Mutating a nanobody against an NlpC/P60 domain protein

The target is an NlpC/P60 domain-containing protein from the bacterial candidate phyla.

Target sequence: MRKTVYFLLIFLFIFSGCVSPQKRGISNVRKGIVSDAKKYIGVKYKYGGTDPNGFDCSGFVQFVYRKNGIIIPRTVSEMEKVAVRVKNPKIGDIVTFSDPLHVGILIGGNKFIHSSSSRGVVIDKLSEKWYKNKIRGYFTFFF

Starting nanobody, numbered sequentially along the chain: DVQLQASGGGSVQAGGSLRLSCVASQNIYSFSIIGWYRQVPGSQRERVALIINRVTDYAGSVEGRFTISRDNAKNSIYLQMNNLKPEDSAVYYCRAFDGRTYWGQGTQVTVSS

The two are predicted to dock like this:
């Protein structure tokens, strides 16, 4: 009888560690966005594209957000209007660029993932000369 | 246009409980983010609790004391507030988001010592 109870207590501890309650649900959603975005590295760019057959820049971001249960606008301009501008963005937040108008998802470490018109879905650094001077802002949907 | 109507505020002593309700003019299962926010005069509106899809999130100051829930059949969002403290006194607002943001009008919560 005591060995069976002891066995159940050990079992509960193990499963409690594996099935911990979700703390900071936004943080888990942000991590899910980053993880899902990376799965599509190498998908080609397609003007007007919104699915894995090809993405444009905002179509990629919208698709990834939708996979994480969040409906956001189709265009960069509308994303900027609906989201909140932030100085200190977190992973999963968006970065927008000018010339041409463009959007990517922040993934940490001074990096973002986006659908490039020439390279498809790729990771680039915010500090690269071509991106650094074209940043319009950082925006969050988690406000 | 979506209308949100918040209610259930009032005065209560510290340690007490209140349940806030927010009724939407349309089905709420289409909203990707729903939540409760609060504001003290002269301060920014702060996030209290969210539901994103099926995931909940709470401000650290209310975790363990407040519970957000939804009832899609009643088009309603709830905030159960237990063990209330004077610092919880604020106007509480509900929010829904479906690619556009909709705010309720707010309901006053006052917690006395």
């Amino acid at each position: 009888m005591r060995k069976t109870v002891y066995f159940l207590l050990i079992f509960l501890f193990i499963f409690s560690g594996c099935v911990s309650p979700q703390k900071r649900g936004i943080s888990n959603v942000r991590k899910g966005i980053v993880s899902d975005a990376k799965k599509y590295i190498g998908v080609k760019y397609k003007y007007g594209g919104t699915d894995p057959n090809g993405f444009d820049c905002s179509g990629f971001v919208q698709f990834v957000y939708r996979k994480n249960g969040i409906i956001i606008p189709r265009t960069v301009s509308e994303m900027e209007k609906v989201a909140v501008r932030v100085k200190n963005p977190k992973i999963g937040d968006i970065v927008t660029f000018s010339d041409p108008l463009h959007v990517g998802i922040l993934i940490g470490g001074n990096k973002f993932i986006h659908s490039s018109s020439s390279r498809g879905v790729v990771i680039d650094k915010l500090s690269e000369k071509w991106y650094k001077n074209k940043i319009r802002g950082y925006f969050t949907f988690f406000f | 246009d979506v209308q949100l109507q918040a209610s259930g505020g009032g005065s209560v002593q510290a340690g007490g409980s209140l349940r806030l309700s927010c009724v939407a003019s349309q089905n709420i299962y289409s909203f990707s983010i729903i939540g409760w926010y609060r504001q003290v005069p002269g301060s920014q509106r702060e996030r209290v609790a969210l539901i994103i899809n099926r995931v909940t999130d709470y401000a650290g100051s209310v975790e363990g004391r407040f519970t957000i829930s939804r009832d899609n059949a009643k088009n309603s969002i709830y905030l159960q507030m237990n063990n209330l403290k004077p610092e919880d006194s604020a106007v509480y607002y509900c929010r829904a988001f479906d690619g556009r943001t909709y705010w309720g009008q707010g309901t006053q919560v006052t917690v006395s010592s």

None of these binders has been made or tested, so every structure and binding effect is a prediction.

Trial 1 makes I52F+G99I, and predicted binding goes down. In the parent, meaning the best design so far, Ile52 of CDR2 rests against the target's Val29, Ile70 and Phe142, while Gly99 of CDR3 grazes target Ile71, Pro73 and Val82. The variant cannot be placed reliably on the target. Both mutations add bulk, so crowding is plausible, but either could be responsible.

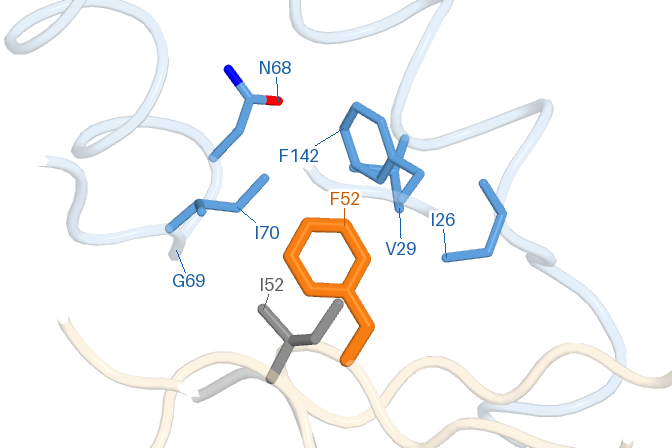
I52F near target Val29, Ile70 and Phe142, with the old side chain gray, the new one orange and target residues blue. Dashes in these pictures mark polar contacts in a single prediction; a bond that most other predictions lack is treated as absent in the text.

In trial 2, V55D appears inconsequential for predicted binding. The binder's Val55, in CDR2, lies against target Gly25, whereas aspartate only brushes target Gln22, Lys23, Arg24 and Val29. The nearby positive charges seem to offer the acid no net advantage, and the parent stays.

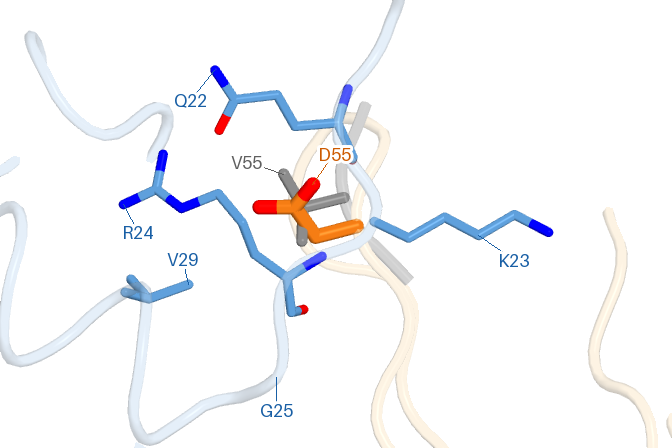
V55D beside target Lys23, Arg24 and Gly25.

Trial 3 evaluates I52V+R54S, and the computed call is favorable. Valine keeps the isoleucine's three hydrophobic partners and adds target Ile26, while binder position 54 has no lasting contact in either form. Elsewhere, binder Asn53 gains a hydrogen bond to the target's Gly69 backbone, and binder Ser32 loosens its hold on target Ile70 and Ile71. The smaller valine may let CDR2 settle better, although the two mutations are not separated. Both are carried forward.

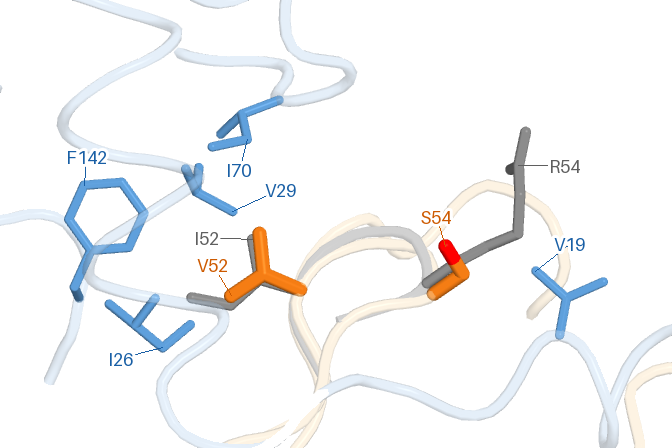
I52V+R54S near target Ile26, Val29, Ile70 and Phe142, with the old binder laid onto the new pose.

The S32V variant of trial 4 is dropped, as it is predicted to bind far worse. The parent's Ser32, in CDR1, lightly touches target Gly69, Ile70 and Ile71, and with valine no convincing complex emerges. A branched side chain with no hydroxyl may fit poorly so near the target's backbone.

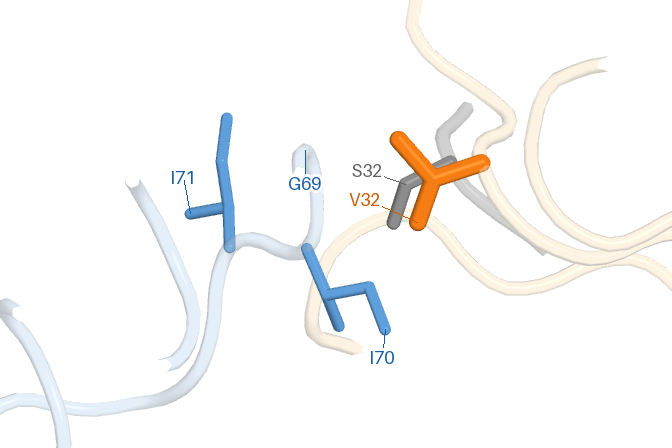
S32V beside target Gly69, Ile70 and Ile71.

Given D98N in trial 5, binding is expected to improve. This CDR3 residue only skims target Ile71, both before and after. The mutation removes a negative charge while preserving size, but the contacts do not explain the gain. Asn98 joins the parent.

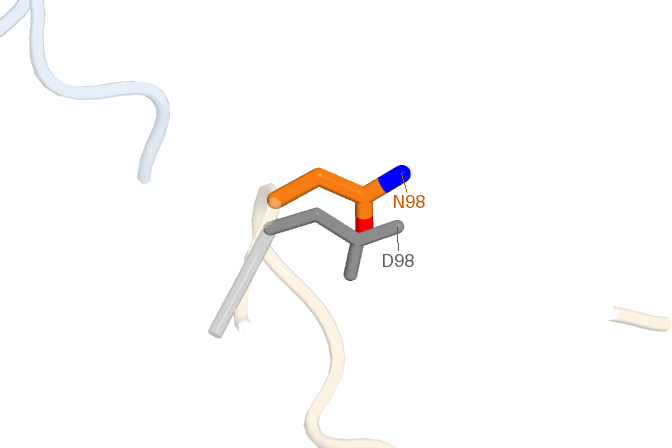
D98N, with no target residue close enough to be drawn.

Trial 6 makes Y58P+F97N, and predicted binding goes down sharply. The binder's Phe97, in CDR3, sits against target Ile72, Val82 and Phe141, while its Tyr58, in CDR2, has no regular partner. The variant finds no dependable binding position. Asparagine is a poor replacement for a ring on a hydrophobic patch, and proline could distort the binder's backbone, so both are suspect.

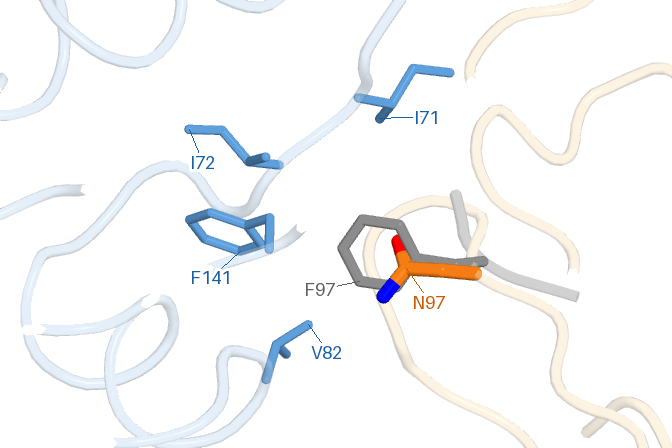
F97N among target Ile72, Val82 and Phe141.

In trial 7, S32P+T101Q appears strongly detrimental to modelled binding. Binder residue 32 lies against target Ile70 as either serine or proline. In CDR3, Thr101 scarcely reaches target Phe143, whereas glutamine hydrogen-bonds to the target's Val82 backbone. The contacts alone do not explain the loss. Proline may strain CDR1, or glutamine may be too long for its site.

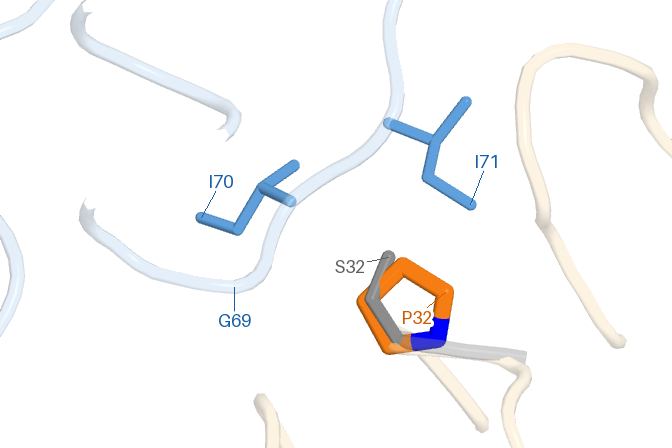
S32P beside target Gly69, Ile70 and Ile71.

Trial 8 evaluates I33T, and the computed call is very unfavorable. The binder's Ile33, in CDR1, grazes target Ile70 and Phe141. Threonine makes no lasting contact, and binder Val52 also loses its packing against target Val29. Despite its light touch, isoleucine may support the surrounding hydrophobic surface in a way that a smaller, polar residue cannot.

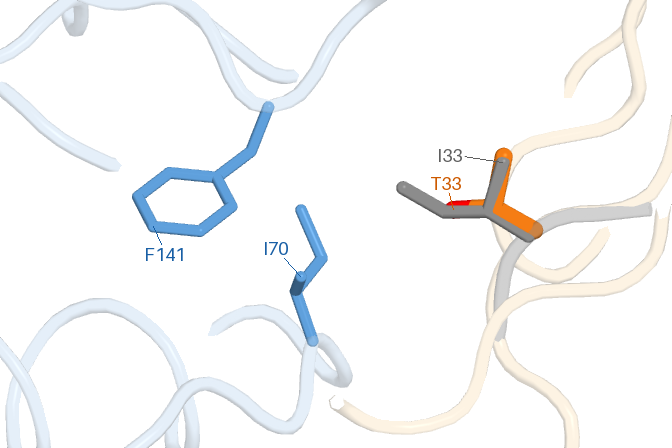
I33T near target Ile70 and Phe141.

The Y58R variant of trial 9 is dropped, with weaker predicted binding. Neither tyrosine nor arginine at this CDR2 position engages the target consistently, so direct contacts offer no explanation. The added charge or a change within the nanobody itself might matter.

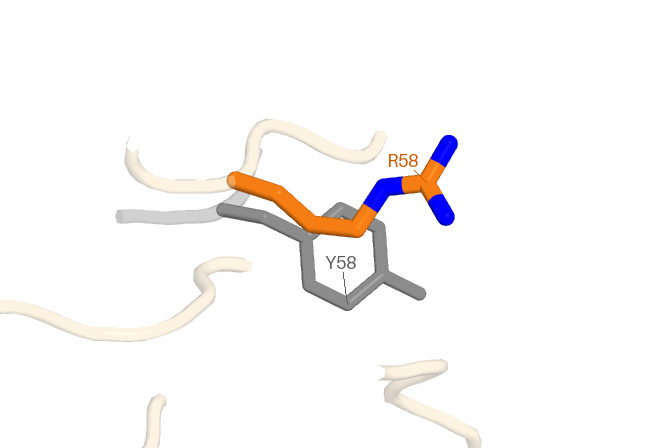
Y58R, with no target residue near enough to show.

Given D57Q+Y58F in trial 10, binding is expected to diminish. Binder residue 57 rests on target Ile26 either way, residue 58 remains unengaged, and binder Ile33 even gains packing against target Phe141. Losing the aspartate's charge or the tyrosine's hydroxyl could be the cost, but the contacts do not say.

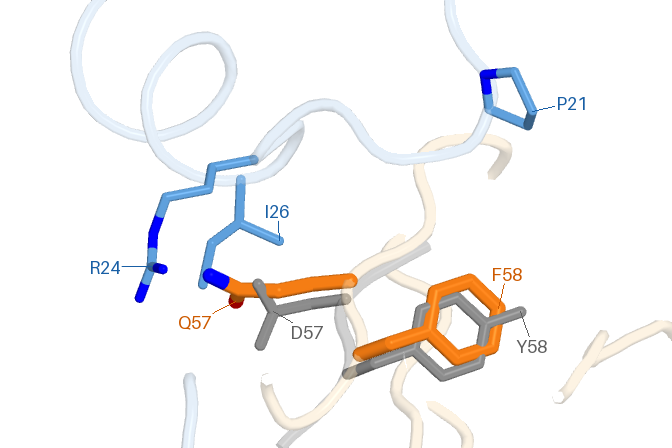
D57Q+Y58F with target Pro21, Arg24 and Ile26.

Trial 11 makes F97Y+T101R, and predicted binding falls steeply. The binder's Tyr97 keeps target Val82, trades Ile72 and Phe141 for Ile71 and Phe143, and hydrogen-bonds to the Ile71 backbone. Binder Arg101 bonds to the backbone of target Lys81 and Val82 and leans on Val82 and Phe143. However, the parent's backbone-to-backbone hydrogen bond between Gly99 and target Ile71 disappears. The larger side chains may make their new contacts by pushing CDR3 out of a better position.

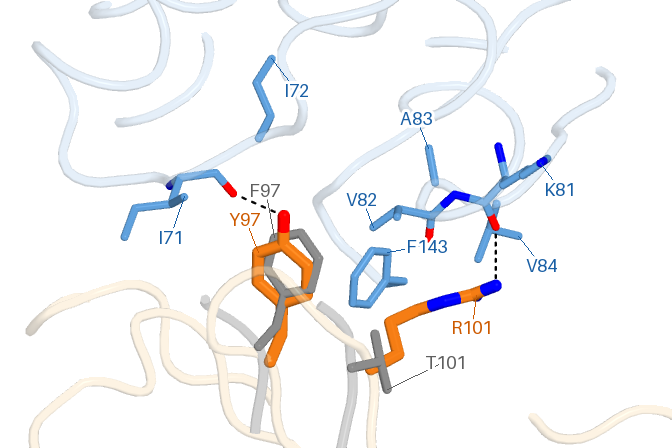
F97Y+T101R with target Ile71, Lys81, Val82 and Phe143.

In trial 12, S32I appears highly detrimental to predicted binding. The parent's Ser32 fits against target Ile70, but the isoleucine variant yields no trustworthy complex. Together with S32V, this suggests that the site has little room for branched hydrophobic residues, even though its neighbor on the target is hydrophobic.

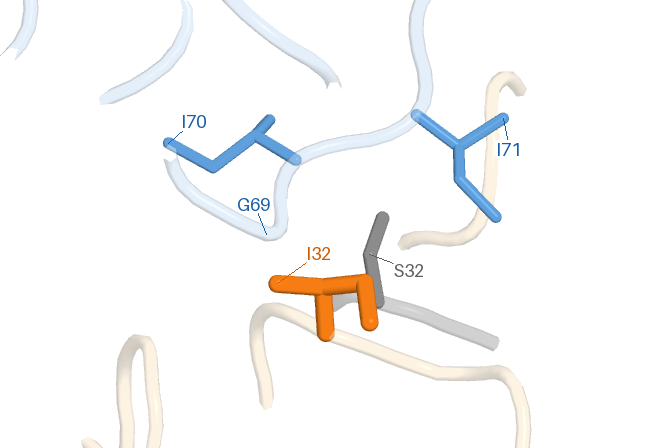
S32I beside target Gly69, Ile70 and Ile71.

Trial 13 evaluates N53G+S54R, and the computed call is strongly unfavorable. The binder's Asn53 hydrogen-bonds to the backbone of target Asn68 and lies against Gly69. Glycine does neither, the restored Arg54 finds no stable partner, and binder Val52 loses its packing on target Phe142. A more flexible, less anchored CDR2 is a likely cause, though the arginine may contribute.

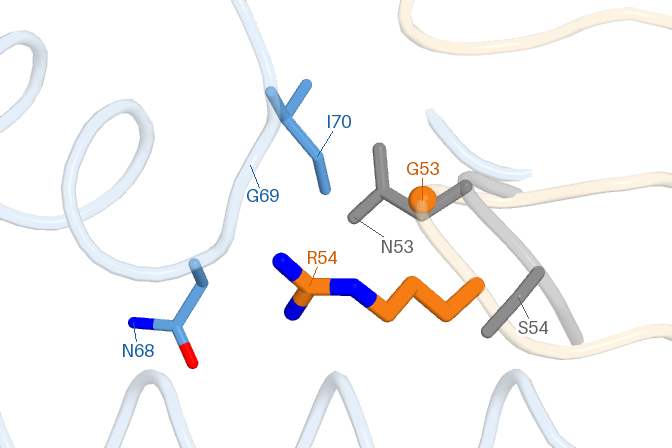
N53G+S54R near target Asn68, Gly69 and Ile70.

The N53Q+V55A variant of trial 14 brings no clear gain or loss in predicted binding. Binder Gln53 keeps the contact with target Gly69 without the bond to Asn68, and binder Ala55 keeps target Gly25 while exchanging Val29 for Ile26. The binder's Ile33 and Leu50 gain packing on target Phe141 and Phe143, respectively. The lost bond seems either dispensable or compensated, and the parent is unchanged.

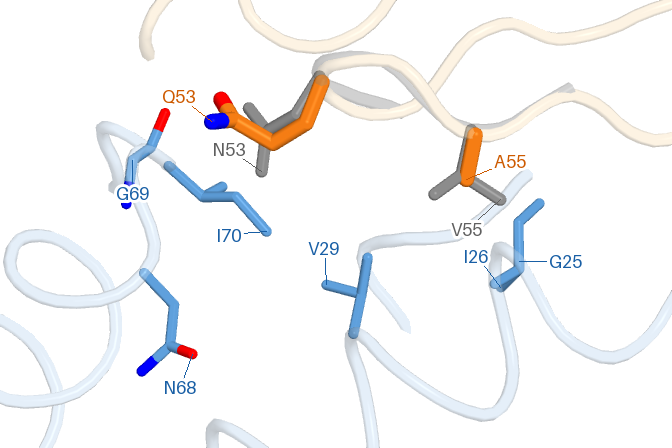
N53Q+V55A near target Gly25, Ile26, Asn68 and Gly69, with the old binder laid onto the new pose.

Given S32D+I33F in trial 15, binding is expected to be greatly diminished. In the parent, Ser32 sits against target Ile70, and binder Ile33 brushes target Ile70 and Phe141. The variant's placement is too uncertain to assign contacts. A charge beside a hydrophobic residue and a large ring in a confined space are both possible causes.

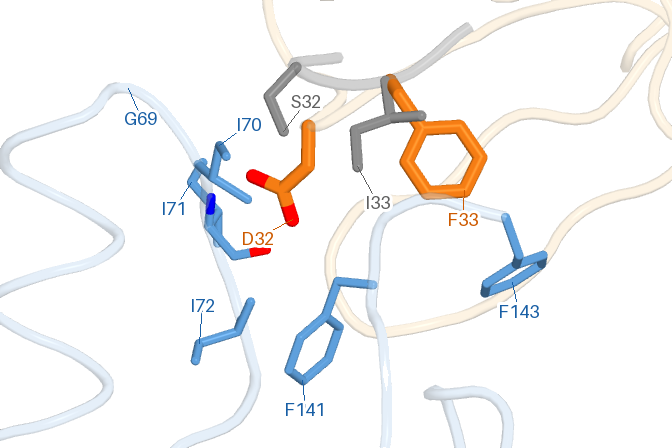
S32D+I33F near target Ile70, Ile71 and Phe141, with the variant laid onto the earlier design's pose.

Trial 16 makes V55A+T101N, and predicted binding goes up greatly. Where binder Val55 presses on target Gly25 and Val29, alanine only skims that region. Binder Asn101 replaces the threonine's faint contact with target Phe143 by a hydrogen bond to the target's Val82 backbone. In addition, binder Ile33 settles against target Phe141 and Phe142, and binder Arg95 bonds to the Phe141 backbone. The neutral result for V55A alongside N53Q hints that Asn101 matters, but neither mutation is tried alone. Both are carried forward.

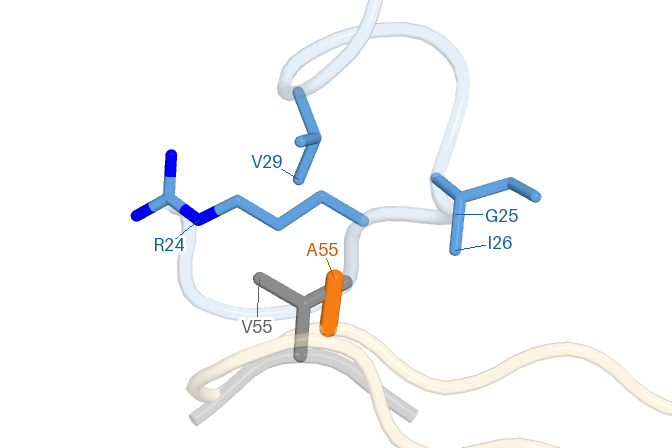
V55A beside target Arg24, Gly25, Ile26 and Val29.

In trial 17, N101K appears severely detrimental to predicted binding. Lysine keeps the bond to the target's Val82 backbone and adds packing on Val82 and Phe143. The binder's Leu50 and Phe97 also gain contact with target Phe143, but its Tyr37 no longer packs there, and its Ile33 loses target Phe141 and Phe142. The long, charged side chain seems to rearrange the hydrophobic center of the interface, so the hydrogen bond alone is not enough.

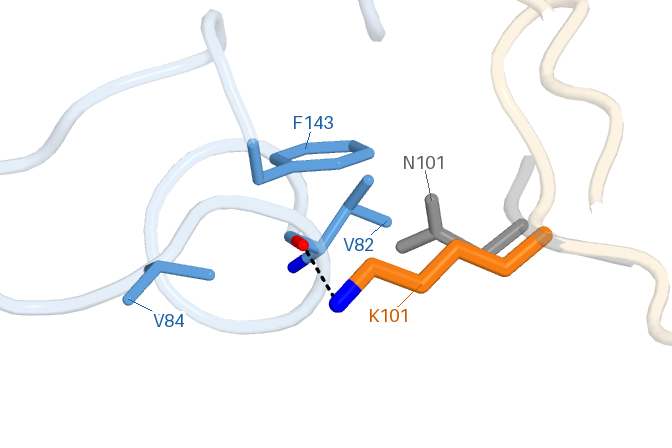
N101K with target Val82, Val84 and Phe143.

The best design comes from trial 16 and carries I52V+R54S+V55A+D98N+T101N. It is predicted to bind far better than the starting nanobody, and its interface is modelled with confidence.

Final sequence: DVQLQASGGGSVQAGGSLRLSCVASQNIYSFSIIGWYRQVPGSQRERVALIVNSATDYAGSVEGRFTISRDNAKNSIYLQMNNLKPEDSAVYYCRAFNGRNYWGQGTQVTVSS

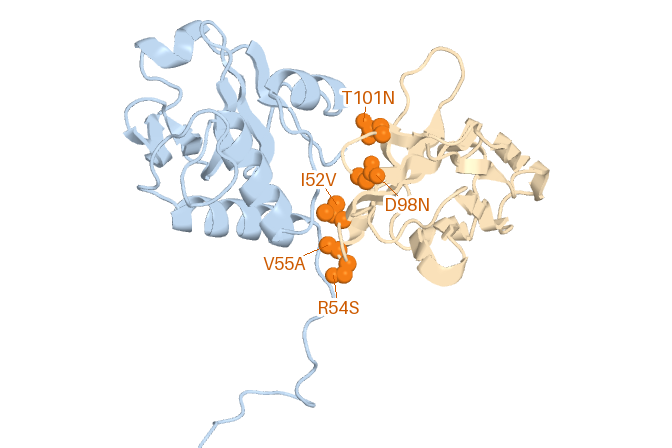
The final complex, with the target pale blue, the binder pale orange and the side chains that differ from the start as orange spheres.

The predictions favor a binder that covers this target's hydrophobic surface with nonpolar side chains of closely matched size. Binder Val52 meets target Ile26, Val29, Ile70 and Phe142, binder Ile33 meets target Phe141 and Phe142, and binder Phe97 meets target Ile72, Val82 and Phe141. The binder's Leu50 adds to the cover of target Phe142, while its Tyr37, Arg47, Arg95 and Trp103 gather around target Phe143.

They also favor hydrogen bonds to the target's backbone. Binder Arg95, Arg47 and Tyr37, none of them mutated here, hold the target from Phe141 to Phe143. Compact residues do the rest, with binder Ser32, Asn53, Gly99 and Asn101 bonding to target Gly69, Asn68, Ile71 and Val82, respectively. On the binder, asparagine is preferred to aspartate at 98, position 55 tolerates several small residues, and Asp57 and Tyr58 are best retained.

The predictions argue against valine or isoleucine at binder position 32, threonine at 33, arginine at 58 and lysine at 101. Paired mutations also cast doubt on proline or aspartate at 32, added bulk at 33, 52 or 99, glycine at 53, polar replacements for Phe97 and other long side chains at 101, even where these create new contacts.